# Minibinder mutations against a DUF3168 domain-containing protein from Hyphomicrobiales

Target sequence: MTNLATRDAVKALVAALQSDTALGAFTITDRPARPSALPHIRVGPVSEEPWSTGTSNGAKLSVSLALTSRSGSFSLLVDAADAIAALLETPLTITAATSVVQRLTTTRFAHEPSGNLERATLSVALLIDLGDAP

Starting binder sequence: SSLSEKERIDYAYDFLVFIYDYAMNNGLANEPLVDAIDLAMLTLEPEMDKAFERVDKALNEKGVKLQDVYEEFKEERQ

Folding the sequences together gives this model.
């Protein structure tokens, strides 16, 4: 388990989201963004814990996603959450690692009166295999 | 020095980005703090004081004072 596995997994998730045409309305980044980027998906933060088998090193990651749009676009966020769940049915391409499990584990929708925003907060579970110890 | 309104808003955005990097670099980043920074970025122009109040509250829950992070921000910009 290392910060490198987390960083590479986040990069892979961002790349997959950016390439998905169903999410084409969104600006997708791994950082907070200004209002000009709405509708926007923030990828992160990540919580990480180690896991291993007797023959494999790896990590369990929980990746937060925050989807934000202006009021009146709740269905956009619902459709995006469905697209993300579908996207996770295909293994992510992660540098020097294999994603063994990819699953959307929580979804929460809320209206934010400040800025007149709609938000969806999602969690993605990833189980990452870093390969055999020599 | 004296700053225009645009320059003050851009300065505040730069500080929010600095807070994000500070949190990531110091192992402080969690969902409540990053969410507060995220919302602060999105609501800064109409409600600057409220945006920073949210971030300050989330930092305080991690045992960090916004004022201390601001002093580091100023030092980095010199």
């Amino acid at each position: 388990m290392t910060n490198l596995a987390t960083r590479d997994a986040v990069k892979a998730l961002v790349a997959a989201l950016q390439s998905d045409t169903a999410l084409g309305a969104f600006t997708i980044t791994d950082r907070p963004a200004r209002p000009s980027a709405l509708p926007h998906i923030r990828v992160g933060p990540v919580s990480e814990e180690p896991w291993s088998t007797g023959t494999s090193n790896g990590a369990k990651l929980s990746v937060s996603l925050a989807l934000t749009s202006r009021s009146g676009s709740f269905s956009l966020l619902v459709d995006a959450a469905d697209a993300i769940a579908a996207l996770l049915e295909t293994p992510l391409t992660i540098t020097a690692a294999t994603s063994v499990v990819q699953r959307l584990t929580t979804t929460r929708f809320a209206h934010e009166p400040s800025g007149n925003l709609e938000r969806a907060t999602l969690s993605v579970a990833l189980l990452i295999d870093l390969g055999d110890a020599p | 020095s004296s700053l225009s309104e645009k320059e003050r808003i851009d300065y505040a955005y730069d500080f929010l980005v600095f807070i994000y990097d500070y949190a990531m670099n110091n192992g402080l980043a969690n969902e409540p703090l990053v969410d507060a920074i995220d919302l602060a970025m999105l609501t800064l122009e109409p409600e600057m004081d409220k945006a920073f109040e949210r971030v300050d509250k989330a930092l305080n829950e991690k045992g960090v004072k916004l004022q201390d992070v601001y002093e580091e921000f100023k030092e980095e910009r010199q």

All structures and binding outcomes described here are computed predictions, not experimental measurements.

## The Pro45 edge and the Ser114 side

The first mutant changes binder asparagine 30 to serine and ranks level with the starting design, which remains the template. Either side chain in this loop only grazes target Pro45, so there is little contact to lose. Binder Leu39 also meets target Glu112, with no evident benefit.

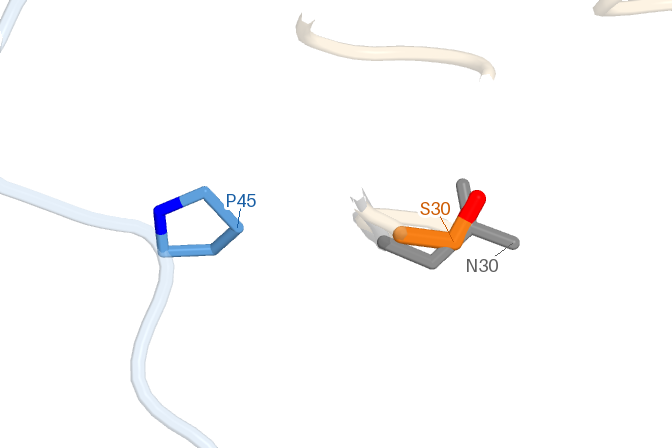
Asparagine 30 to serine beside target Pro45, with the old side chain gray, the new one orange and target residues blue. Throughout, dashed lines are the polar contacts of just the one model drawn; the text goes by what most predictions agree on, which may be fewer bonds.

Four binder mutations come together: methionine 41 to leucine, leucine 42 to tyrosine, glutamate 47 to methionine and arginine 54 to glutamate. Computed binding goes down sharply, and the complex cannot be modelled reliably. In the template's second helix, Met41 rests on target Pro32 and Ala33, and Leu42 on target Leu38, Thr68 and Leu117. Binder Glu47 and Arg54 hydrogen-bond to target Ser114, and Arg54 pairs with target Glu112. Crowding by the tyrosine or repulsion from the reversed charge could be responsible, but neither is isolated.

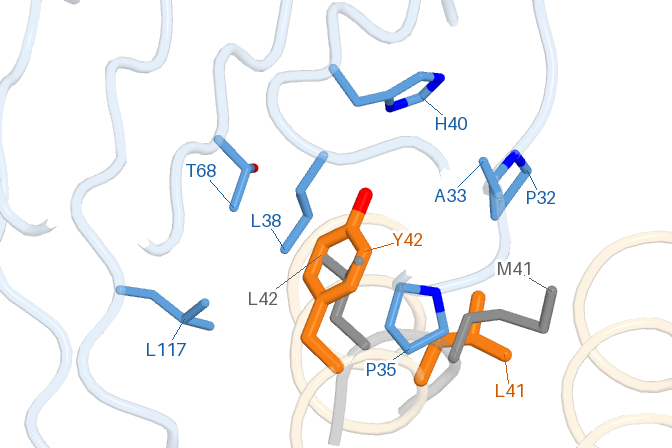
Leucine 42 to tyrosine and methionine 41 to leucine, with target Pro32, Ala33, Leu38, Thr68 and Leu117.

## The arginines of the target's loop and strands

Binder tyrosine 13 to arginine, valine 34 to leucine and aspartate 35 to asparagine give a mutant that ranks lower. Tyr13, in the first helix, lies against target Arg34 and Pro35; arginine loses the proline and brings positive charge close to Arg34. In the second helix, Leu34 keeps valine's contacts with target Arg42 and Pro45, while Asn35 trades a salt bridge to target Arg119 for a hydrogen bond. Poorer charge matching is a plausible cause.

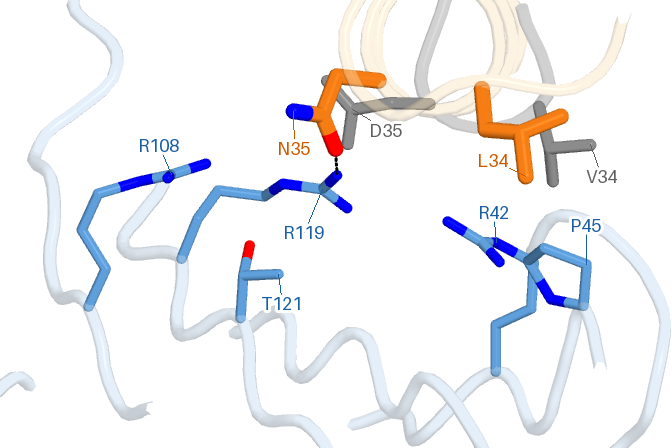
Valine 34 to leucine and aspartate 35 to asparagine, with target Arg42, Pro45 and Arg119.

At the same binder positions, tyrosine 13 to lysine, valine 34 to threonine and aspartate 35 to serine are disfavored by the calculation. Lys13 again sets like charge beside target Arg34, and the bridge from binder Asp10 to that arginine disappears. Thr34 and Ser35 hydrogen-bond to target Arg42 and Arg119 respectively, which apparently does not make up for the lost charge pairing.

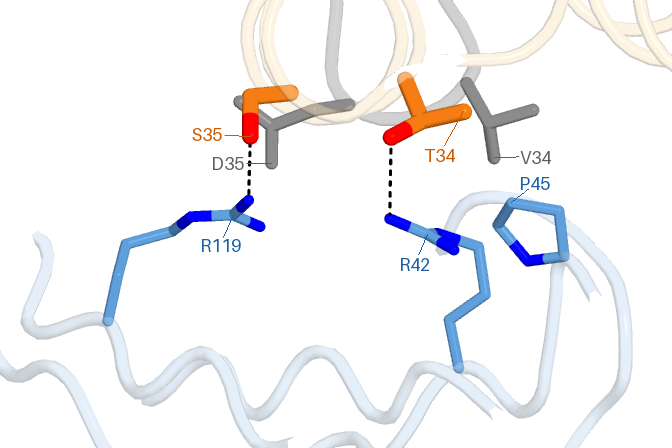
Valine 34 to threonine and aspartate 35 to serine, with target Arg42, Pro45 and Arg119.

Changing binder tyrosine 13 to glutamine, tyrosine 20 to asparagine and leucine 39 to tryptophan is expected to reduce affinity. Gln13 hydrogen-bonds to target Arg34 but leaves Pro35. Asn20, in the first helix, keeps target Pro32 and reaches Arg42, but gives up tyrosine's contact with Arg31 and its hydrogen bond to the Asp30 backbone. Trp39 lies against target Glu112 instead of Arg119. No positive charge is added, so the loss of both rings from the target's loop may matter in itself.

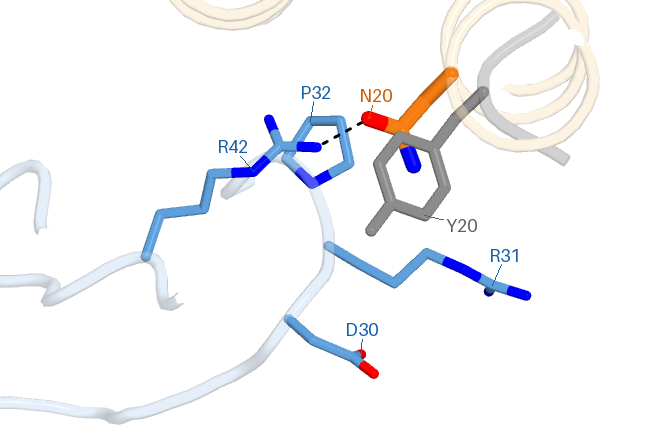
Tyrosine 20 to asparagine, with target Asp30, Arg31, Pro32 and Arg42.

With binder tyrosine 13 to arginine, tyrosine 20 to phenylalanine and glutamate 31 to glutamine, computed binding goes down. Arg13 keeps target Pro35 this time, yet still sits near the like charge of Arg34. Phe20 covers target Arg31 and Pro32 but has no hydroxyl for the backbone bond. Gln31, in the second helix, gains a hydrogen bond to target Ser64. The binder becomes more positive overall, which probably suits this arginine-rich face poorly.

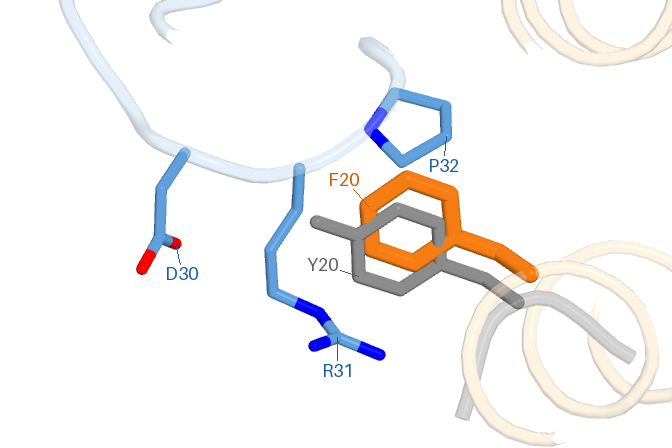
Tyrosine 20 to phenylalanine, with target Asp30, Arg31 and Pro32.

## Pro45, Ser114 and the loop around Arg34

Binder asparagine 30 to aspartate ranks higher and becomes the template. Aspartate, too, only skims target Pro45. Elsewhere, binder Asp38 settles against target Pro32 and binder Arg54 loses its hydrogen bond to target Ser114. These contacts do not clearly explain the gain. Since serine made no difference here, general attraction between the added negative charge and the target's arginines is a reasonable inference.

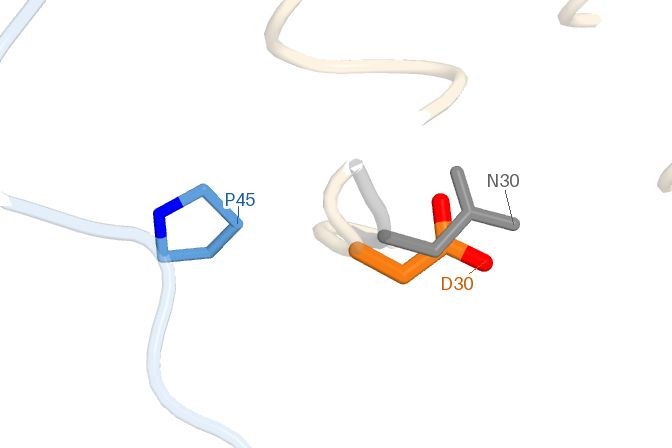
Asparagine 30 to aspartate, beside target Pro45.

Binder lysine 50 to arginine leaves computed binding essentially unchanged and is not retained. This third-helix position keeps its charge, and both side chains merely brush target Ser114.

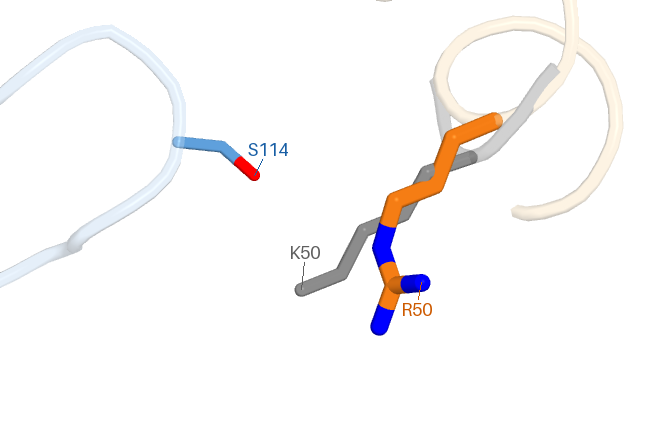
Lysine 50 to arginine, beside target Ser114.

The calculation favors the combination of binder aspartate 10 to glutamate, valine 17 to glutamate and methionine 41 to isoleucine, and all three enter the template. Glu10 preserves the salt bridge to target Arg34. Val17 hardly reached target Arg31, whereas Glu17 bridges to Arg34, as the unchanged binder Asp14 now does too. Ile41 lies along Arg34, in place of methionine's contacts with target Pro32 and Ala33. Acids around the arginine's charged tip and a nonpolar group beside it make chemical sense, though the credit cannot be divided.

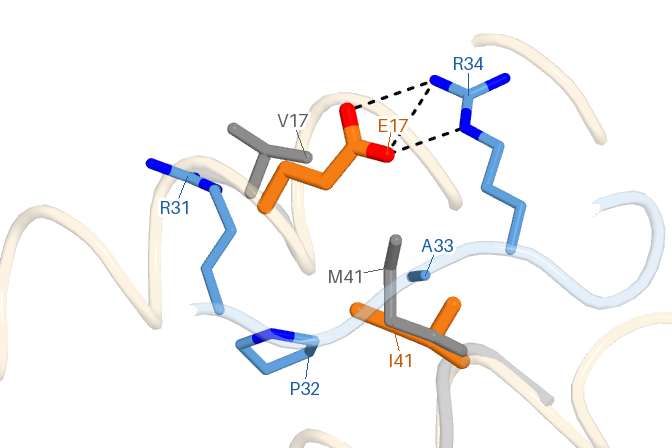
Methionine 41 to isoleucine and valine 17 to glutamate, with target Arg31, Pro32, Ala33 and Arg34.

## Arg42, Arg119 and the neighboring surfaces

A mutant with binder tyrosine 20 to leucine, aspartate 30 to phenylalanine, aspartate 35 to arginine and leucine 39 to methionine ranks far lower. The template's Asp35 bridges target Arg42 and Arg119, and Arg35 scarcely meets either. Phe30 removes another acid while only grazing target Pro45. Leu20 keeps target Arg31 and Pro32 without the backbone bond, and Met39 adds target Glu112 to its Arg119 contact. Binder Asp14 and Glu17 also let go of target Arg34. The large shift toward positive charge is the likeliest explanation.

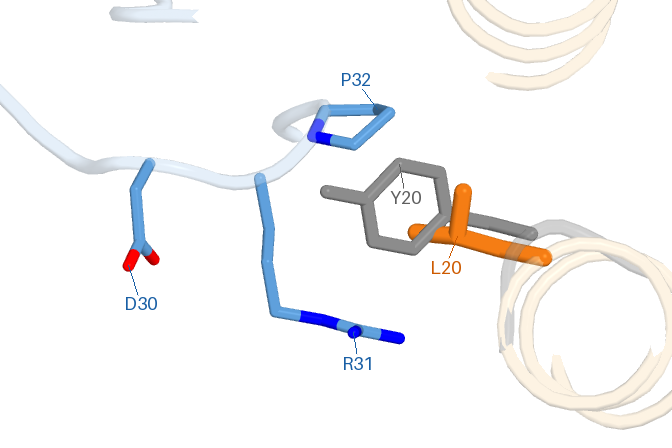
Tyrosine 20 to leucine, with target Asp30, Arg31 and Pro32.

On its own, binder aspartate 38 to glutamate is expected to reduce affinity. This second-helix residue retains its salt bridges to target Arg42 and Arg119 and its contact with Pro32, and even adds a hydrogen bond to the Ala33 backbone. The contacts do not explain the drop; perhaps the longer side chain is strained in a space that fits aspartate.

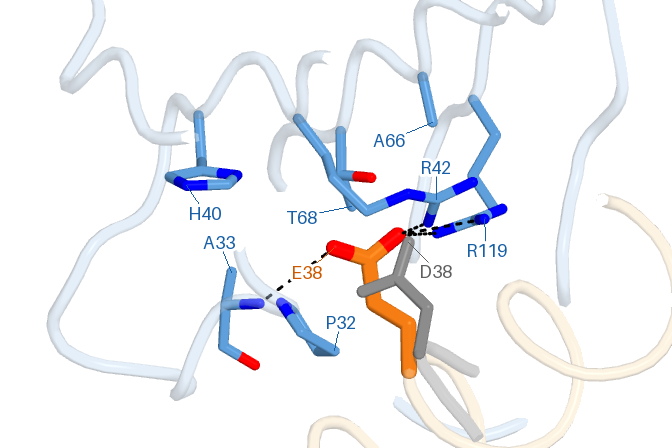
Aspartate 38 to glutamate, with target Pro32, Ala33, Arg42 and Arg119.

Binder tyrosine 13 to arginine, glutamate 17 to glutamine and tyrosine 20 to phenylalanine are strongly disfavored by the calculation. Arg13 brings like charge to target Arg34 and loses Pro35. Gln17 abandons its Arg34 bridge for hydrogen bonds to target Arg31 and the Pro32 backbone, and binder Asp14 and Ile41 also leave Arg34. Phe20 keeps its ring contacts without the hydrogen bond. Much of the cluster around target Arg34 comes apart, which probably accounts for the size of the fall.

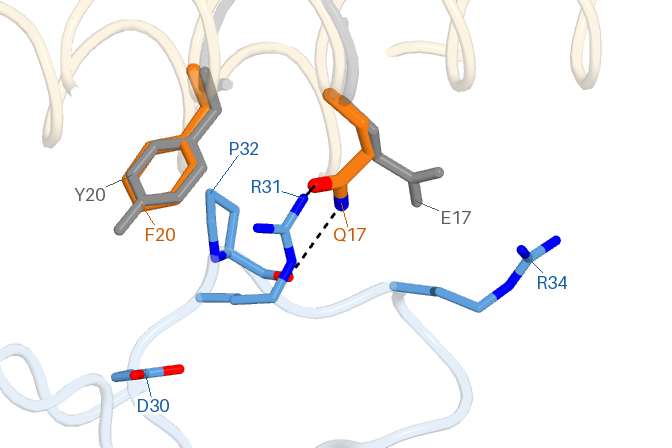
Tyrosine 20 to phenylalanine and glutamate 17 to glutamine, with target Asp30, Arg31, Pro32 and Arg34.

Computed binding drops steeply with binder aspartate 30 to phenylalanine, valine 34 to threonine, isoleucine 37 to phenylalanine and leucine 42 to isoleucine. Phe30 finds no lasting partner, Thr34 keeps target Pro45 but loses Arg42, and Phe37 reaches target Pro32 no better than isoleucine. Ile42 holds target Leu38, Thr68 and Leu117 but misses Pro35, which the template's leucine reaches. Bridges from binder Asp14 to target Arg34 and binder Asp35 to target Arg42 vanish, though binder Glu31 gains one to target Arg108. Lost charge and poorer fit may both contribute.

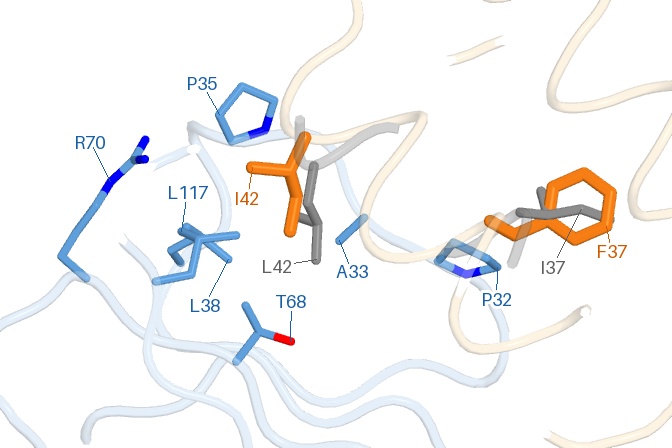
Leucine 42 to isoleucine and isoleucine 37 to phenylalanine, with target Pro32, Pro35, Leu38, Thr68 and Leu117.

## Arg31, Pro32 and the rim of the interface

Binder arginine 8 to glutamine, aspartate 14 to glutamate, tyrosine 20 to phenylalanine and glutamate 47 to aspartate are together expected to enhance affinity, and this mutant becomes the template. The contacts do not show why. Position 8, in the first helix, has no stable target partner before or after. Glu14 loses the bridge to target Arg34, Asp47 withdraws from target Ser114, and Phe20 keeps target Arg31 and Pro32 without the backbone bond. Removing a positive charge may help at long range. Phenylalanine is evidently tolerated, suggesting that the earlier Phe20 mutants suffered from their other mutations.

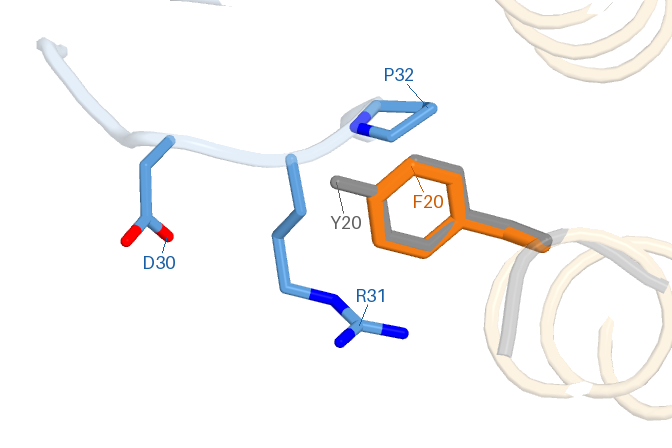
Tyrosine 20 to phenylalanine, with target Asp30, Arg31 and Pro32.

The mutant combining binder glutamate 14 to lysine, glutamate 31 to methionine, aspartate 35 to threonine and isoleucine 41 to alanine ranks lower. Met31 makes firmer contact with target Ser64 and Thr121, but Lys14 has no regular partner, Thr35 loses the bridges to target Arg42 and Arg119, and Ala41 is too short to support target Arg34. Stripping acids from the binder again seems costly.

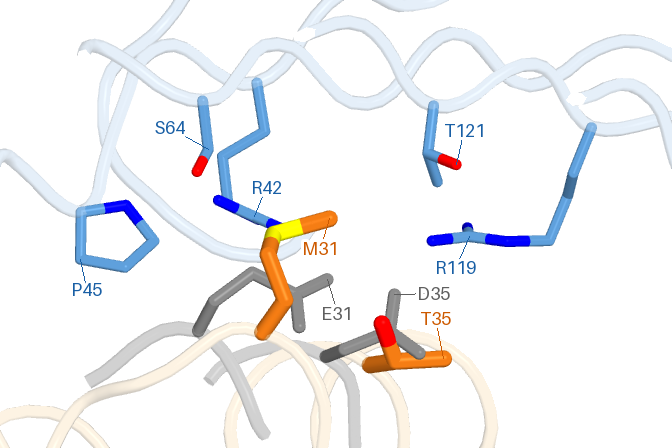
Glutamate 31 to methionine and aspartate 35 to threonine, with target Arg42, Ser64, Arg119 and Thr121.

Binder leucine 39 to isoleucine is neither favored nor disfavored, so leucine stays. Ile39 keeps target Arg119 and adds Glu112, while binder Asp35 loses its bridge to target Arg42; the changes may offset each other.

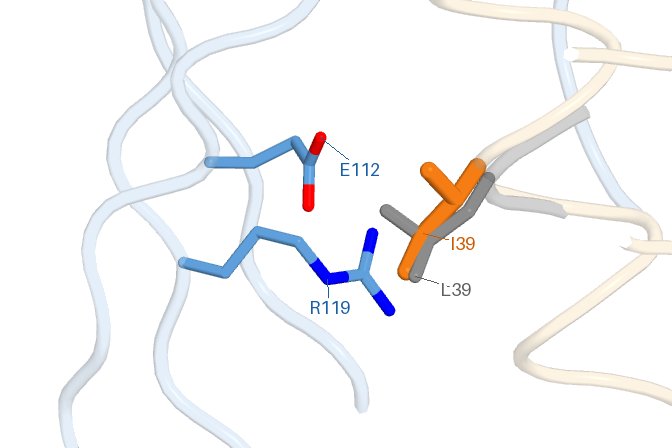
Leucine 39 to isoleucine, with target Glu112 and Arg119.

## The resulting design

The best design carries Gln8, Glu10, Glu14, Glu17, Phe20, Asp30, Ile41 and Asp47. It ranks far higher than the starting binder, and its interface is predicted with confidence.

Final binder sequence: SSLSEKEQIEYAYEFLEFIFDYAMNNGLADEPLVDAIDLAILTLEPDMDKAFERVDKALNEKGVKLQDVYEEFKEERQ

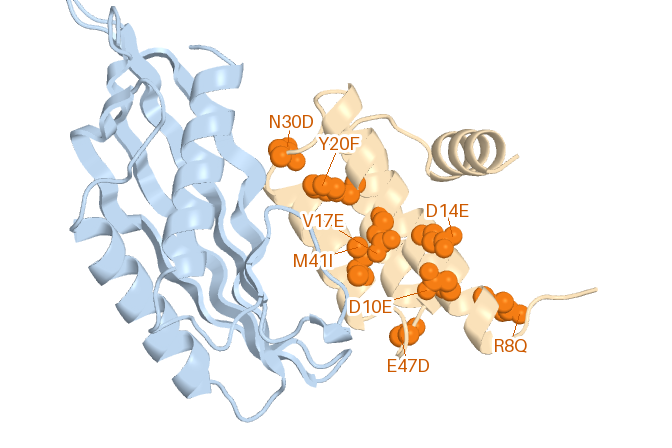
The final complex, with the target pale blue, the binder pale orange and side chains that differ from the start as orange spheres.

## What the predictions favor on this target

The predictions favor an acidic binder that meets the target's arginines. Binder Glu10 and Glu17 pair with target Arg34, binder Asp21 with target Arg31, and binder Asp35 and Asp38 with target Arg42 and Arg119. Single mutations support aspartate over glutamate at binder position 38, and over asparagine at position 30 despite its slight contact. Binder Arg54 supplies a complementary positive charge at target Glu112.

Nonpolar contacts fill the spaces between these pairs. The favored binder places Tyr13 against target Arg34 and Pro35, an aromatic ring at position 20 over target Arg31 and Pro32, and Ile41 along target Arg34. Binder Val34 covers target Arg42 and Pro45, and binder Leu42 sits among target Pro35, Leu38, Thr68 and Leu117. Binder position 39 accepts leucine or isoleucine, and position 50 lysine or arginine.

The changes to avoid are positive charge near target Arg34 and replacement of binder Tyr13, Asp35 or Leu42, or phenylalanine in place of binder Asp30. Every mutant containing one of these ranks lower, although always with other mutations present. Extra hydrogen bonds alone are a poor guide: the calculation appears to prefer matched charge and side chains of the right size.